# Shaping a minibinder for a metal-dependent phosphohydrolase

The target is a metal-dependent phosphohydrolase from Hyphomicrobiales, possibly a single domain of the full protein.

Target sequence: MAERHTVSAEILDRAIRIACAAHASQKDKAGEPFIAHVERVAAAVEGTGAKTIAYLHDVVEKGEGWSLERLRQAGFPEAIVRAVESLTRRPEETSDEFARRAASDPLARPVKRADLEDNLRQARRAGLDPGKYRRGLEILGAVDGN

Its site is mostly helical, with adjoining loops, and we approach it with an 86-residue minibinder.

Starting binder sequence: MDSSLSSEDVGLIELFAYRAARRMEEGKSADEIVEDIEELAKRLGIDPETAAEKMLSLYPKTSPPPIRRAFFLILRRLLRRSRRRR

Here is the predicted structure of the unmutated complex.
Amino acid sequence: MAERHTVSAEILDRAIRIACAAHASQKDKAGEPFIAHVERVAAAVEGTGAKTIAYLHDVVEKGEGWSLERLRQAGFPEAIVRAVESLTRRPEETSDEFARRAASDPLARPVKRADLEDNLRQARRAGLDPGKYRRGLEILGAVDGN
Amino acid sequence: MDSSLSSEDVGLIELFAYRAARRMEEGKSADEIVEDIEELAKRLGIDPETAAEKMLSLYPKTSPPPIRRAFFLILRRLLRRSRRRR
Repeated sequence: MAERHTVSAEILDRAIRIACAAHASQKDKAGEPFIAHVERVAAAVEGTGAKTIAYLHDVVEKGEGWSLERLRQAGFPEAIVRAVESLTRRPEETSDEFARRAASDPLARPVKRADLEDNLRQARRAGLDPGKYRRGLEILGAVDGN
Repeated sequence: MDSSLSSEDVGLIELFAYRAARRMEEGKSADEIVEDIEELAKRLGIDPETAAEKMLSLYPKTSPPPIRRAFFLILRRLLRRSRRRR
């Protein structure tokens, strides 16, 4: 079942503000502001729920002082928090295991695809090994029945 | 870190600078880019000219010179709008 998830404009705005605060002055591997990656992922997904998840998708992993519990306390719906959890890599998890887990959440899956696509594009432009991102996209394609 | 700007403010400036640069690369009009600047200004509680200057000072340090030229043209457009609509 394709999941369409809508949230209020206020919830989406809150996610944008949190992402901006969490990623302020952070840089990607090419030295560009990390928030630009986040914005590209958000732009690549449709619907206020998916965009909210996209803005939050690295907040727990890369944002100082953020946790899934803090996101709940900020008032995000549980479905959003669970999708962010599915997008947050666990210790000792392989890239394949992570991709499969993210793909298992219908709300997280399109965000994971957009994230992998952006990372693949950046790796190719930077002359870095794109293998794990290409492999992740293959895994997501298998889940979709492609 | 600028002690007069919160982390949220810094991140918002970086986000809106990226949006403006992306619109320029996509061939969007100067008016569409002015809308991004006006929205940032509203979020920061400052005038649009100051918001445009903050975007220029933070983001264009990592961007090529064409971005600086585009921001100059946008500042001219903002001054014309401000005089007509205030």

On the target, I16, C20, A21, I35 and A36 offer nonpolar surface, alongside charged D13, R17, E39 and R40 and the hydroxyl of Y55. Its loops contribute A24, S25, E32 and P33.

All structures and binding outcomes here are computed predictions, not laboratory measurements. Each candidate makes replacements in the incumbent, the best binder so far, and is compared with it. From here on, residues are the binder's unless assigned to the target.

## E14K+R43Y

Q: E14, in helix 1, hydrogen-bonds to the backbone of target S25 and rests on target P33. R43, in helix 2, forms a salt bridge with target D13. Is E14K+R43Y predicted to be a stronger binder?

A: Yes, it is predicted to be stronger, and both replacements carry forward. K14 hydrogen-bonds to the backbone of target A24. Y43 lies across target D13, I16 and R17, hydrogen-bonding to the aspartate and, through backbone, to the arginine. Y18 gains a hydrogen bond to target R40, while V10 eases off target A24. The new ring's broader contact may explain the gain, though neither replacement is tested alone.

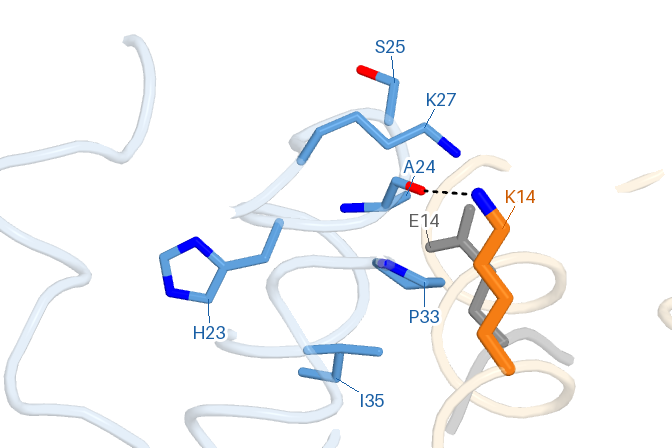
E14K near target A24, S25 and P33, with the old side chain gray, the new one orange and target residues blue. In every panel, a dashed line is a polar contact in that particular model; the description keeps to bonds found in a majority of the models.

## Y18H+R19Y

Q: In helix 1, Y18 covers target A36, E39 and R40, while R19 makes a salt bridge to target E39 and a hydrogen bond to target Y55. Would you expect Y18H+R19Y to help the binder engage?

A: No, it is expected to hinder engagement severely. No reliable bound arrangement emerges, so there are no new contacts to read. Losing the positive charge facing target E39 is a plausible cause.

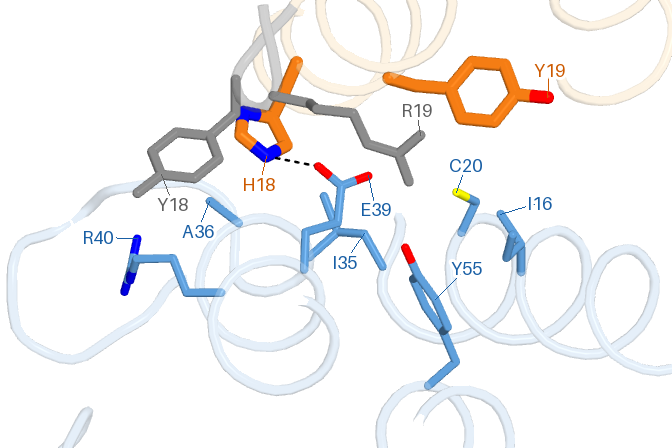
Y18H+R19Y beside target A36, E39, R40 and Y55.

## V10I+Y43R

Q: V10, in helix 1, grazes target A24, and Y43 spans target D13, I16 and R17. Is V10I+Y43R predicted to bind more tightly than the incumbent?

A: No, the prediction is looser binding. I10 settles against target A24, and R43 recovers the salt bridge to target D13 but gives up the ring's other contacts. That ion pair seems a poor exchange for broad packing.

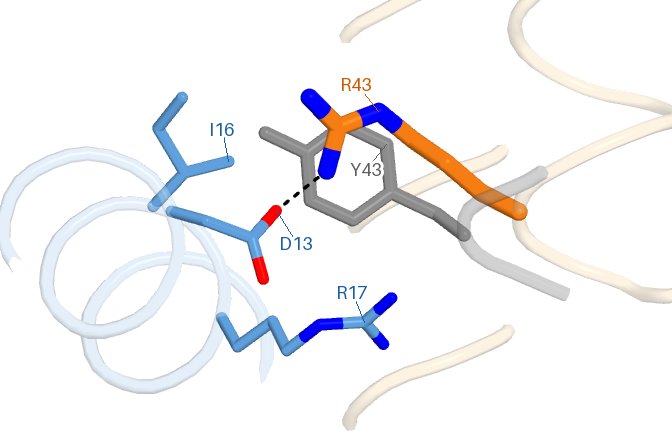
Y43R beside target D13, I16 and R17.

## G11L+Y18V

Q: G11, in helix 1, sits just within reach of target C20, A24 and I35. Y18 rests on target A36, E39 and R40. Is G11L+Y18V a predicted improvement in binding?

A: No, it is a large predicted step backward, and the binder cannot be placed with confidence. Glycine may permit a close approach that leucine blocks, but shrinking Y18 could also contribute.

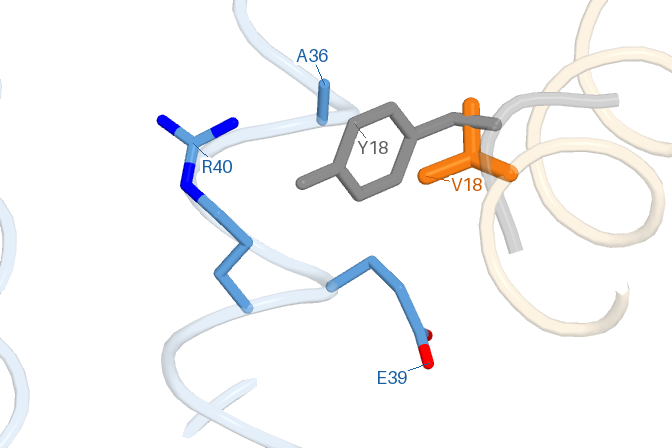
Y18V beside target A36, E39 and R40.

## K14R+Y43R

Q: K14 hydrogen-bonds to the backbone of target A24, and Y43 covers target D13, I16 and R17. Is K14R+Y43R modelled as a stronger binder?

A: No, it is modelled as much weaker. R14 loses the hydrogen bond and only brushes target A24, P33 and I35. R43 pairs with target D13 and keeps the backbone bond to target R17, but leaves target I16. The drop exceeds that of V10I+Y43R, suggesting that K14R adds a cost or that V10I cushions one.

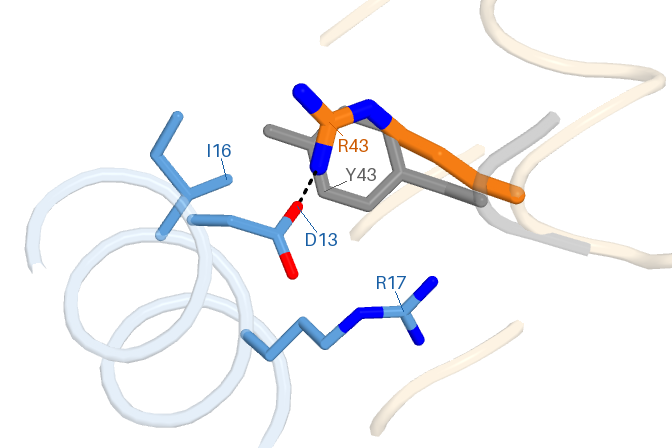
Y43R with target D13, I16 and R17.

## E8M+Y43F

Q: E8, in helix 1, lies against target R17 and A21, forming a salt bridge with the arginine. Y43 hydrogen-bonds to target D13. Would you expect E8M+Y43F to help engagement?

A: No, predicted engagement seems unaffected, and the incumbent stays. Both polar links disappear, yet M8 and F43 preserve the packing, and the backbone bond to target R17 survives. Covering this patch appears to matter more than pairing with its charges.

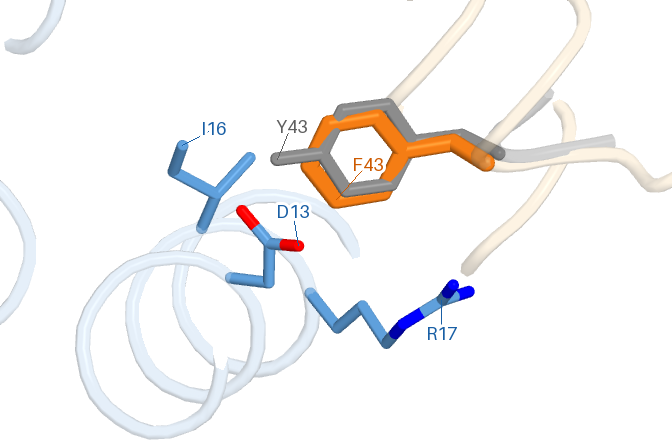
Y43F beside target D13, I16 and R17.

## E8P+K14R

Q: E8 contacts target R17 and A21, and K14 reaches the backbone of target A24. Is E8P+K14R computed to bind more tightly than the incumbent?

A: No, computed binding is less tight. R14 keeps the backbone hydrogen bond this time, while P8 retains only target A21. Losing target R17 may be the cost, and proline may also disturb the start of the helix.

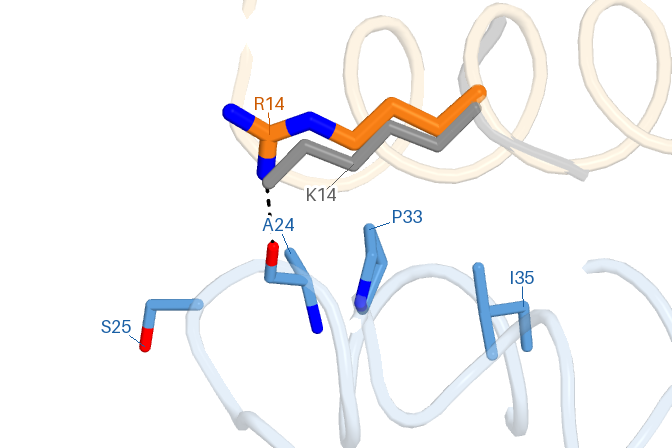
K14R near target A24, S25, P33 and I35.

## S7A+V10L

Q: S7, early in helix 1, skims target C20, A21 and A24, and V10 skims that last alanine too. Does S7A+V10L improve on the incumbent's predicted binding?

A: No, it is predicted to be on par, and is not kept. A7 and L10 make the same glancing contacts, so these edge positions seem to tolerate modest changes.

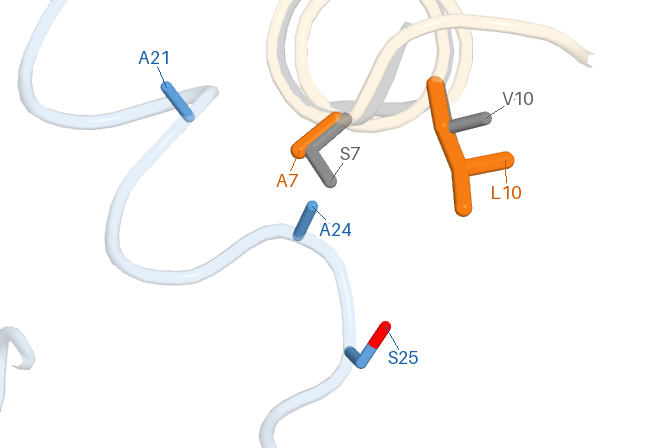
S7A+V10L near target A21, A24 and S25.

## V10T+L12H

Q: V10 lightly touches target A24, and L12, also in helix 1, presses on target C20. Is V10T+L12H predicted to be a stronger binder?

A: No, it is predicted to be far weaker. T10 remains peripheral, while H12 contacts target R17 and C20. Y18 loses its hydrogen bond to target R40, and Y43 its backbone bond to target R17. A polar ring probably fits this nonpolar spot poorly and unsettles other contacts.

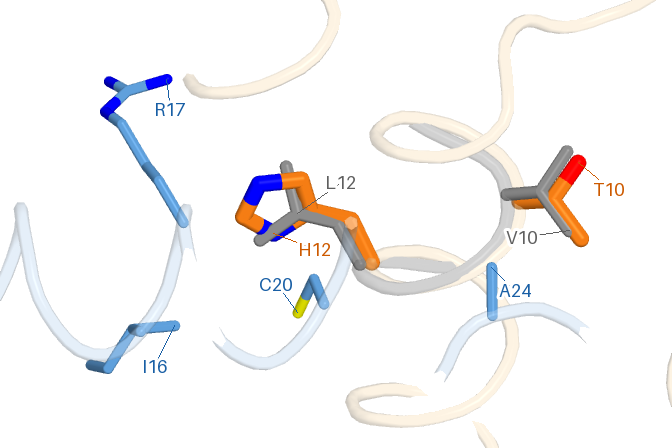
V10T+L12H beside target I16, R17, C20 and A24.

## L56M+L75V

Q: L56, in helix 3, and L75, in helix 4, make no lasting contact with the target. Would you expect L56M+L75V to help the binder engage?

A: Yes, it is expected to help, and both replacements join E14K+R43Y in the incumbent. Neither new residue holds the target. Y18, however, leaves target E39 and R40 to hydrogen-bond with target E32 and rest on target P33. Repacking within the binder might adjust its binding face, but the contacts do not establish the cause.

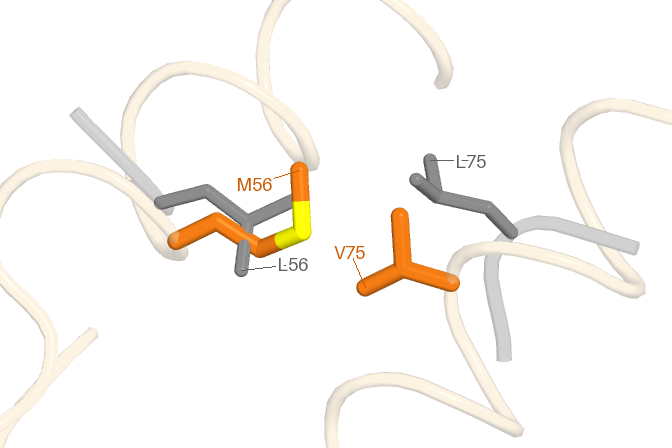
L56M+L75V, with no target residue near enough to be drawn.

## V10W+L15Y

Q: V10 grazes target A24, while L15, midway along helix 1, nestles among target C20, I35, E39 and Y55. Is V10W+L15Y modelled to bind more tightly than the incumbent?

A: No, modelled binding is far looser. W10 finds no steady partner. Y15 adds contact with target I16 and a hydrogen bond to target Y55, but R19 loses its salt bridge to target E39 and its own bond to that tyrosine. The larger ring may be displacing more valuable interactions than it makes.

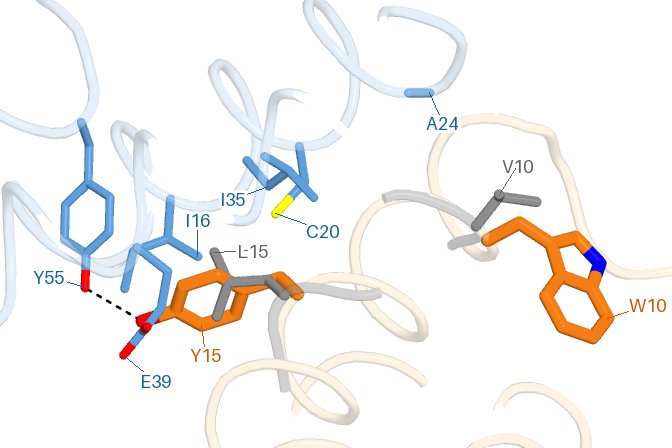
V10W+L15Y near target C20, A24, I35, E39 and Y55.

## E8I+L12I

Q: E8 meets target R17 and A21, and L12 meets target C20. Is E8I+L12I a predicted improvement in binding?

A: No, it is a predicted step backward. I12 still touches target C20, but I8 loses target R17, and K14 loses its bond to target A24. Like proline and unlike methionine, isoleucine at position 8 misses the arginine, which suggests that reach matters there. L12I may share the blame.

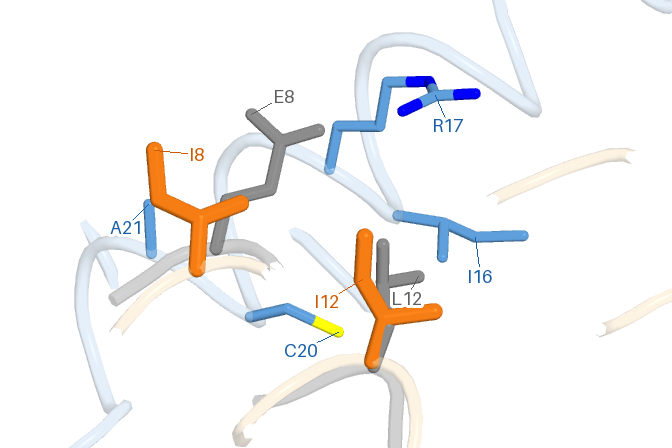
E8I+L12I beside target I16, R17, C20 and A21.

## L15Q+Y43K

Q: L15 sits among target C20, I35, E39 and Y55, and Y43 covers target D13, I16 and R17. Is L15Q+Y43K computed to be a stronger binder?

A: No, it is computed to be much weaker, with no dependable placement on the target. Glutamine brings a polar amide to a largely nonpolar spot, and lysine lacks a flat ring. Either could undermine the packing.

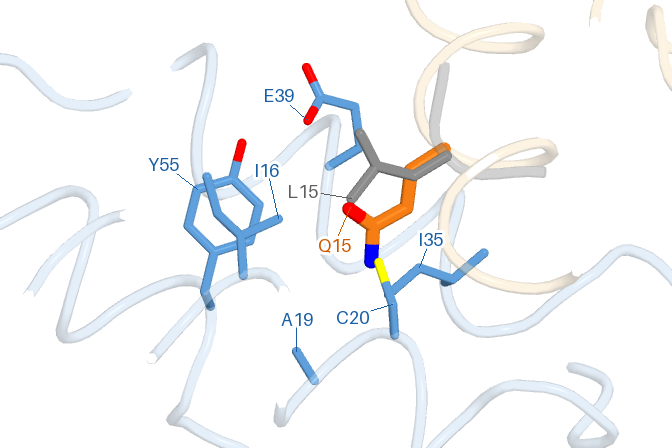
L15Q laid onto the incumbent's pose, near target C20, I35, E39 and Y55.

## S7W+R22F

Q: S7 skims target C20, A21 and A24. R22, late in helix 1, forms a salt bridge with target E39. Would you expect S7W+R22F to help engagement?

A: No, it is expected to hinder it greatly. The binder shifts: F22 lands on target A21, W7 has no stable contact, and Y18 loses its bond to target E32. The missing salt bridge may let the helix slide, or tryptophan's bulk may push it away.

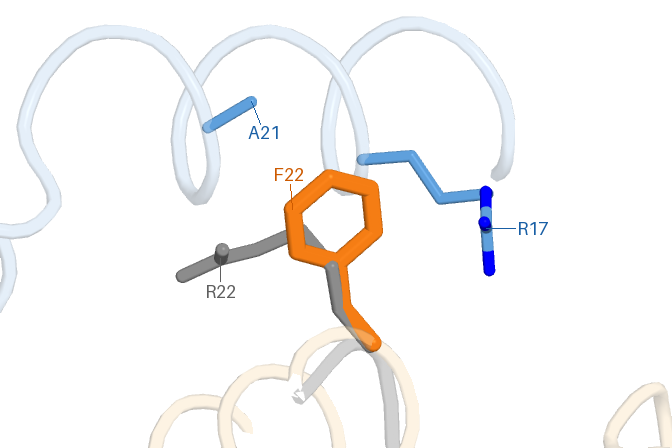
R22F near target R17 and A21, with the incumbent laid onto the new pose.

## L12F+R19Y

Q: L12 rests on target C20, and R19 links target E39 and Y55. Is L12F+R19Y predicted to bind more tightly than the incumbent?

A: No, predicted binding is much less tight. The binder sits differently, with F12 against target E39 and Y19 against target A24 and I35. Crowding at position 12 or lost charge at 19 probably disfavors the original arrangement.

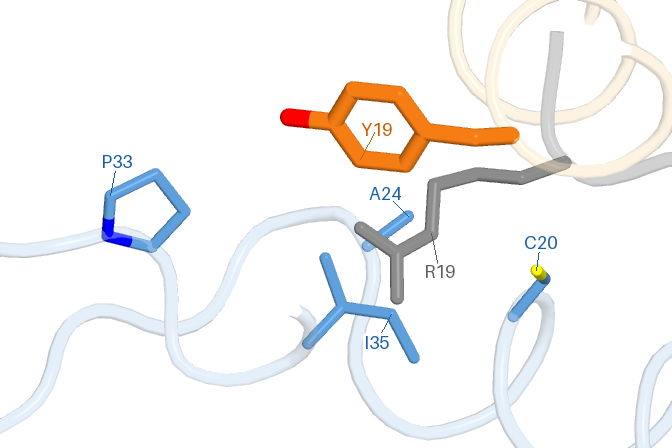
R19Y near target C20, A24, P33 and I35, with the incumbent laid onto the new pose.

## Y18I+K42Y

Q: Y18 hydrogen-bonds to target E32 and lies on target P33 and A36. K42, in helix 2, has no regular target partner. Does Y18I+K42Y improve on the incumbent's modelled binding?

A: No, it is modelled as on par, so the incumbent stays. I18 keeps only target A36, while Y42 leans on target D13 and hydrogen-bonds to it. A gain may offset a loss, or neither may matter much. Tyrosine at 18 appears dispensable in this setting.

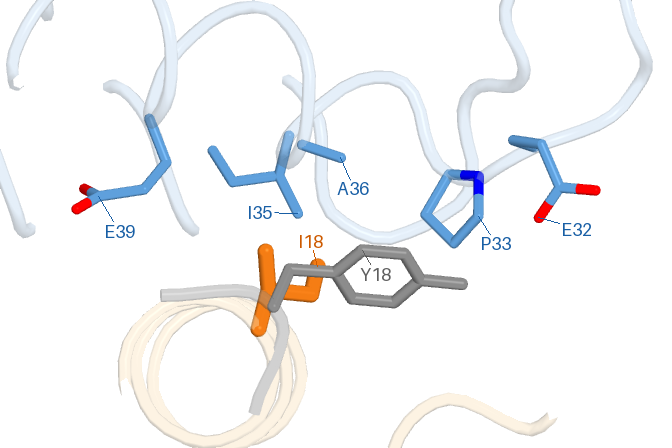
Y18I near target E32, P33 and A36.

## L15R+R19F

Q: L15 contacts target C20, I35, E39 and Y55, and R19 bonds to the last two. Is L15R+R19F predicted to be a stronger binder?

A: No, it is predicted to be far weaker, and no convincing complex forms. The pair likely buries a charge against nonpolar surface while removing one that complements target E39.

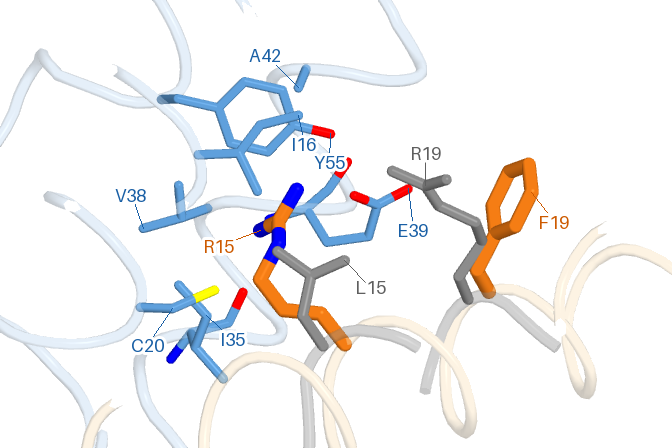
L15R+R19F laid onto the incumbent's pose, near target C20, I35, E39 and Y55.

## R22Q+R23P

Q: R22 pairs with target E39, while its helix neighbor R23 has no persistent target contact. Would you expect R22Q+R23P to help the binder engage?

A: No, it is expected to hinder engagement badly. Neither new residue holds the target. L15 loses target Y55, and Y18 moves from target E32 and P33 back to target E39 and R40. The lost salt bridge and proline's distortion of the helix are both plausible causes.

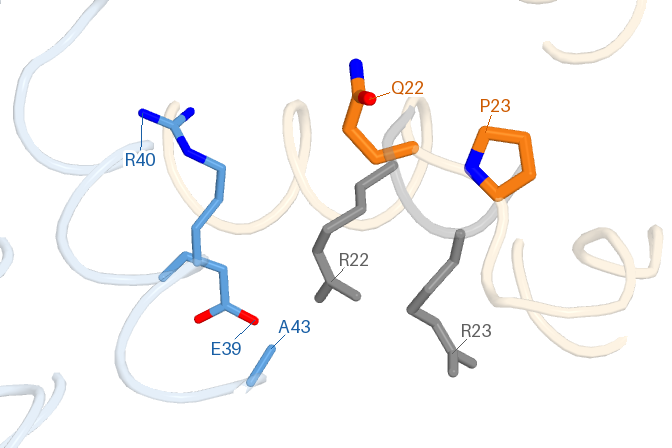
R22Q+R23P near target E39, R40 and A43.

## E14K+R43Y+L56M+L75V

The best design overall carries these four replacements. It is predicted to bind better than the starting design, with a confidently modelled interface.

Final binder sequence: MDSSLSSEDVGLIKLFAYRAARRMEEGKSADEIVEDIEELAKYLGIDPETAAEKMMSLYPKTSPPPIRRAFFLIVRRLLRRSRRRR

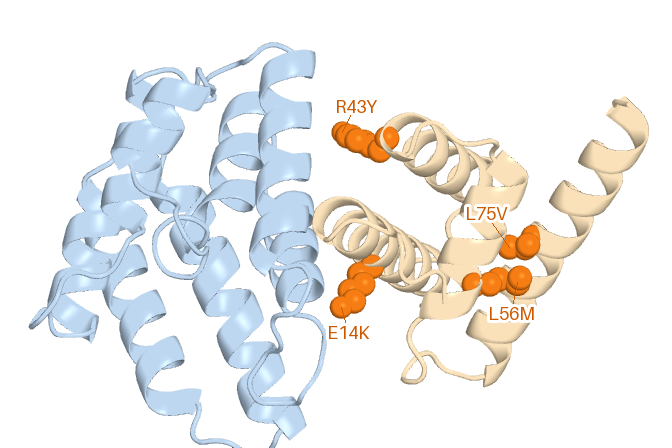
The final complex, with the target pale blue, the binder pale orange and the side chains of E14K+R43Y+L56M+L75V as orange spheres.

What does this target want? The predictions favor a helix that sets leucines at 12 and 15 against the nonpolar patch around target C20, with arginines at 19 and 22 facing target E39. They favor a long side chain at 8, glutamate or methionine, that reaches target R17, and lysine at 14 beside the backbone of target A24. From helix 2, tyrosine or phenylalanine at 43 suits target D13, I16 and R17.

Positions 7 and 10 appear to accept modest changes, and 18 accepts isoleucine when paired with K42Y. Positions away from the interface deserve attention too, as L56M+L75V shows.

The predictions argue against polar or aromatic side chains at 12 and 15, removing the charge at 19 or 22, proline in helix 1, and possibly bulk at 7 and 11. Because every candidate changes a pair of residues, each of these single-position preferences remains an inference.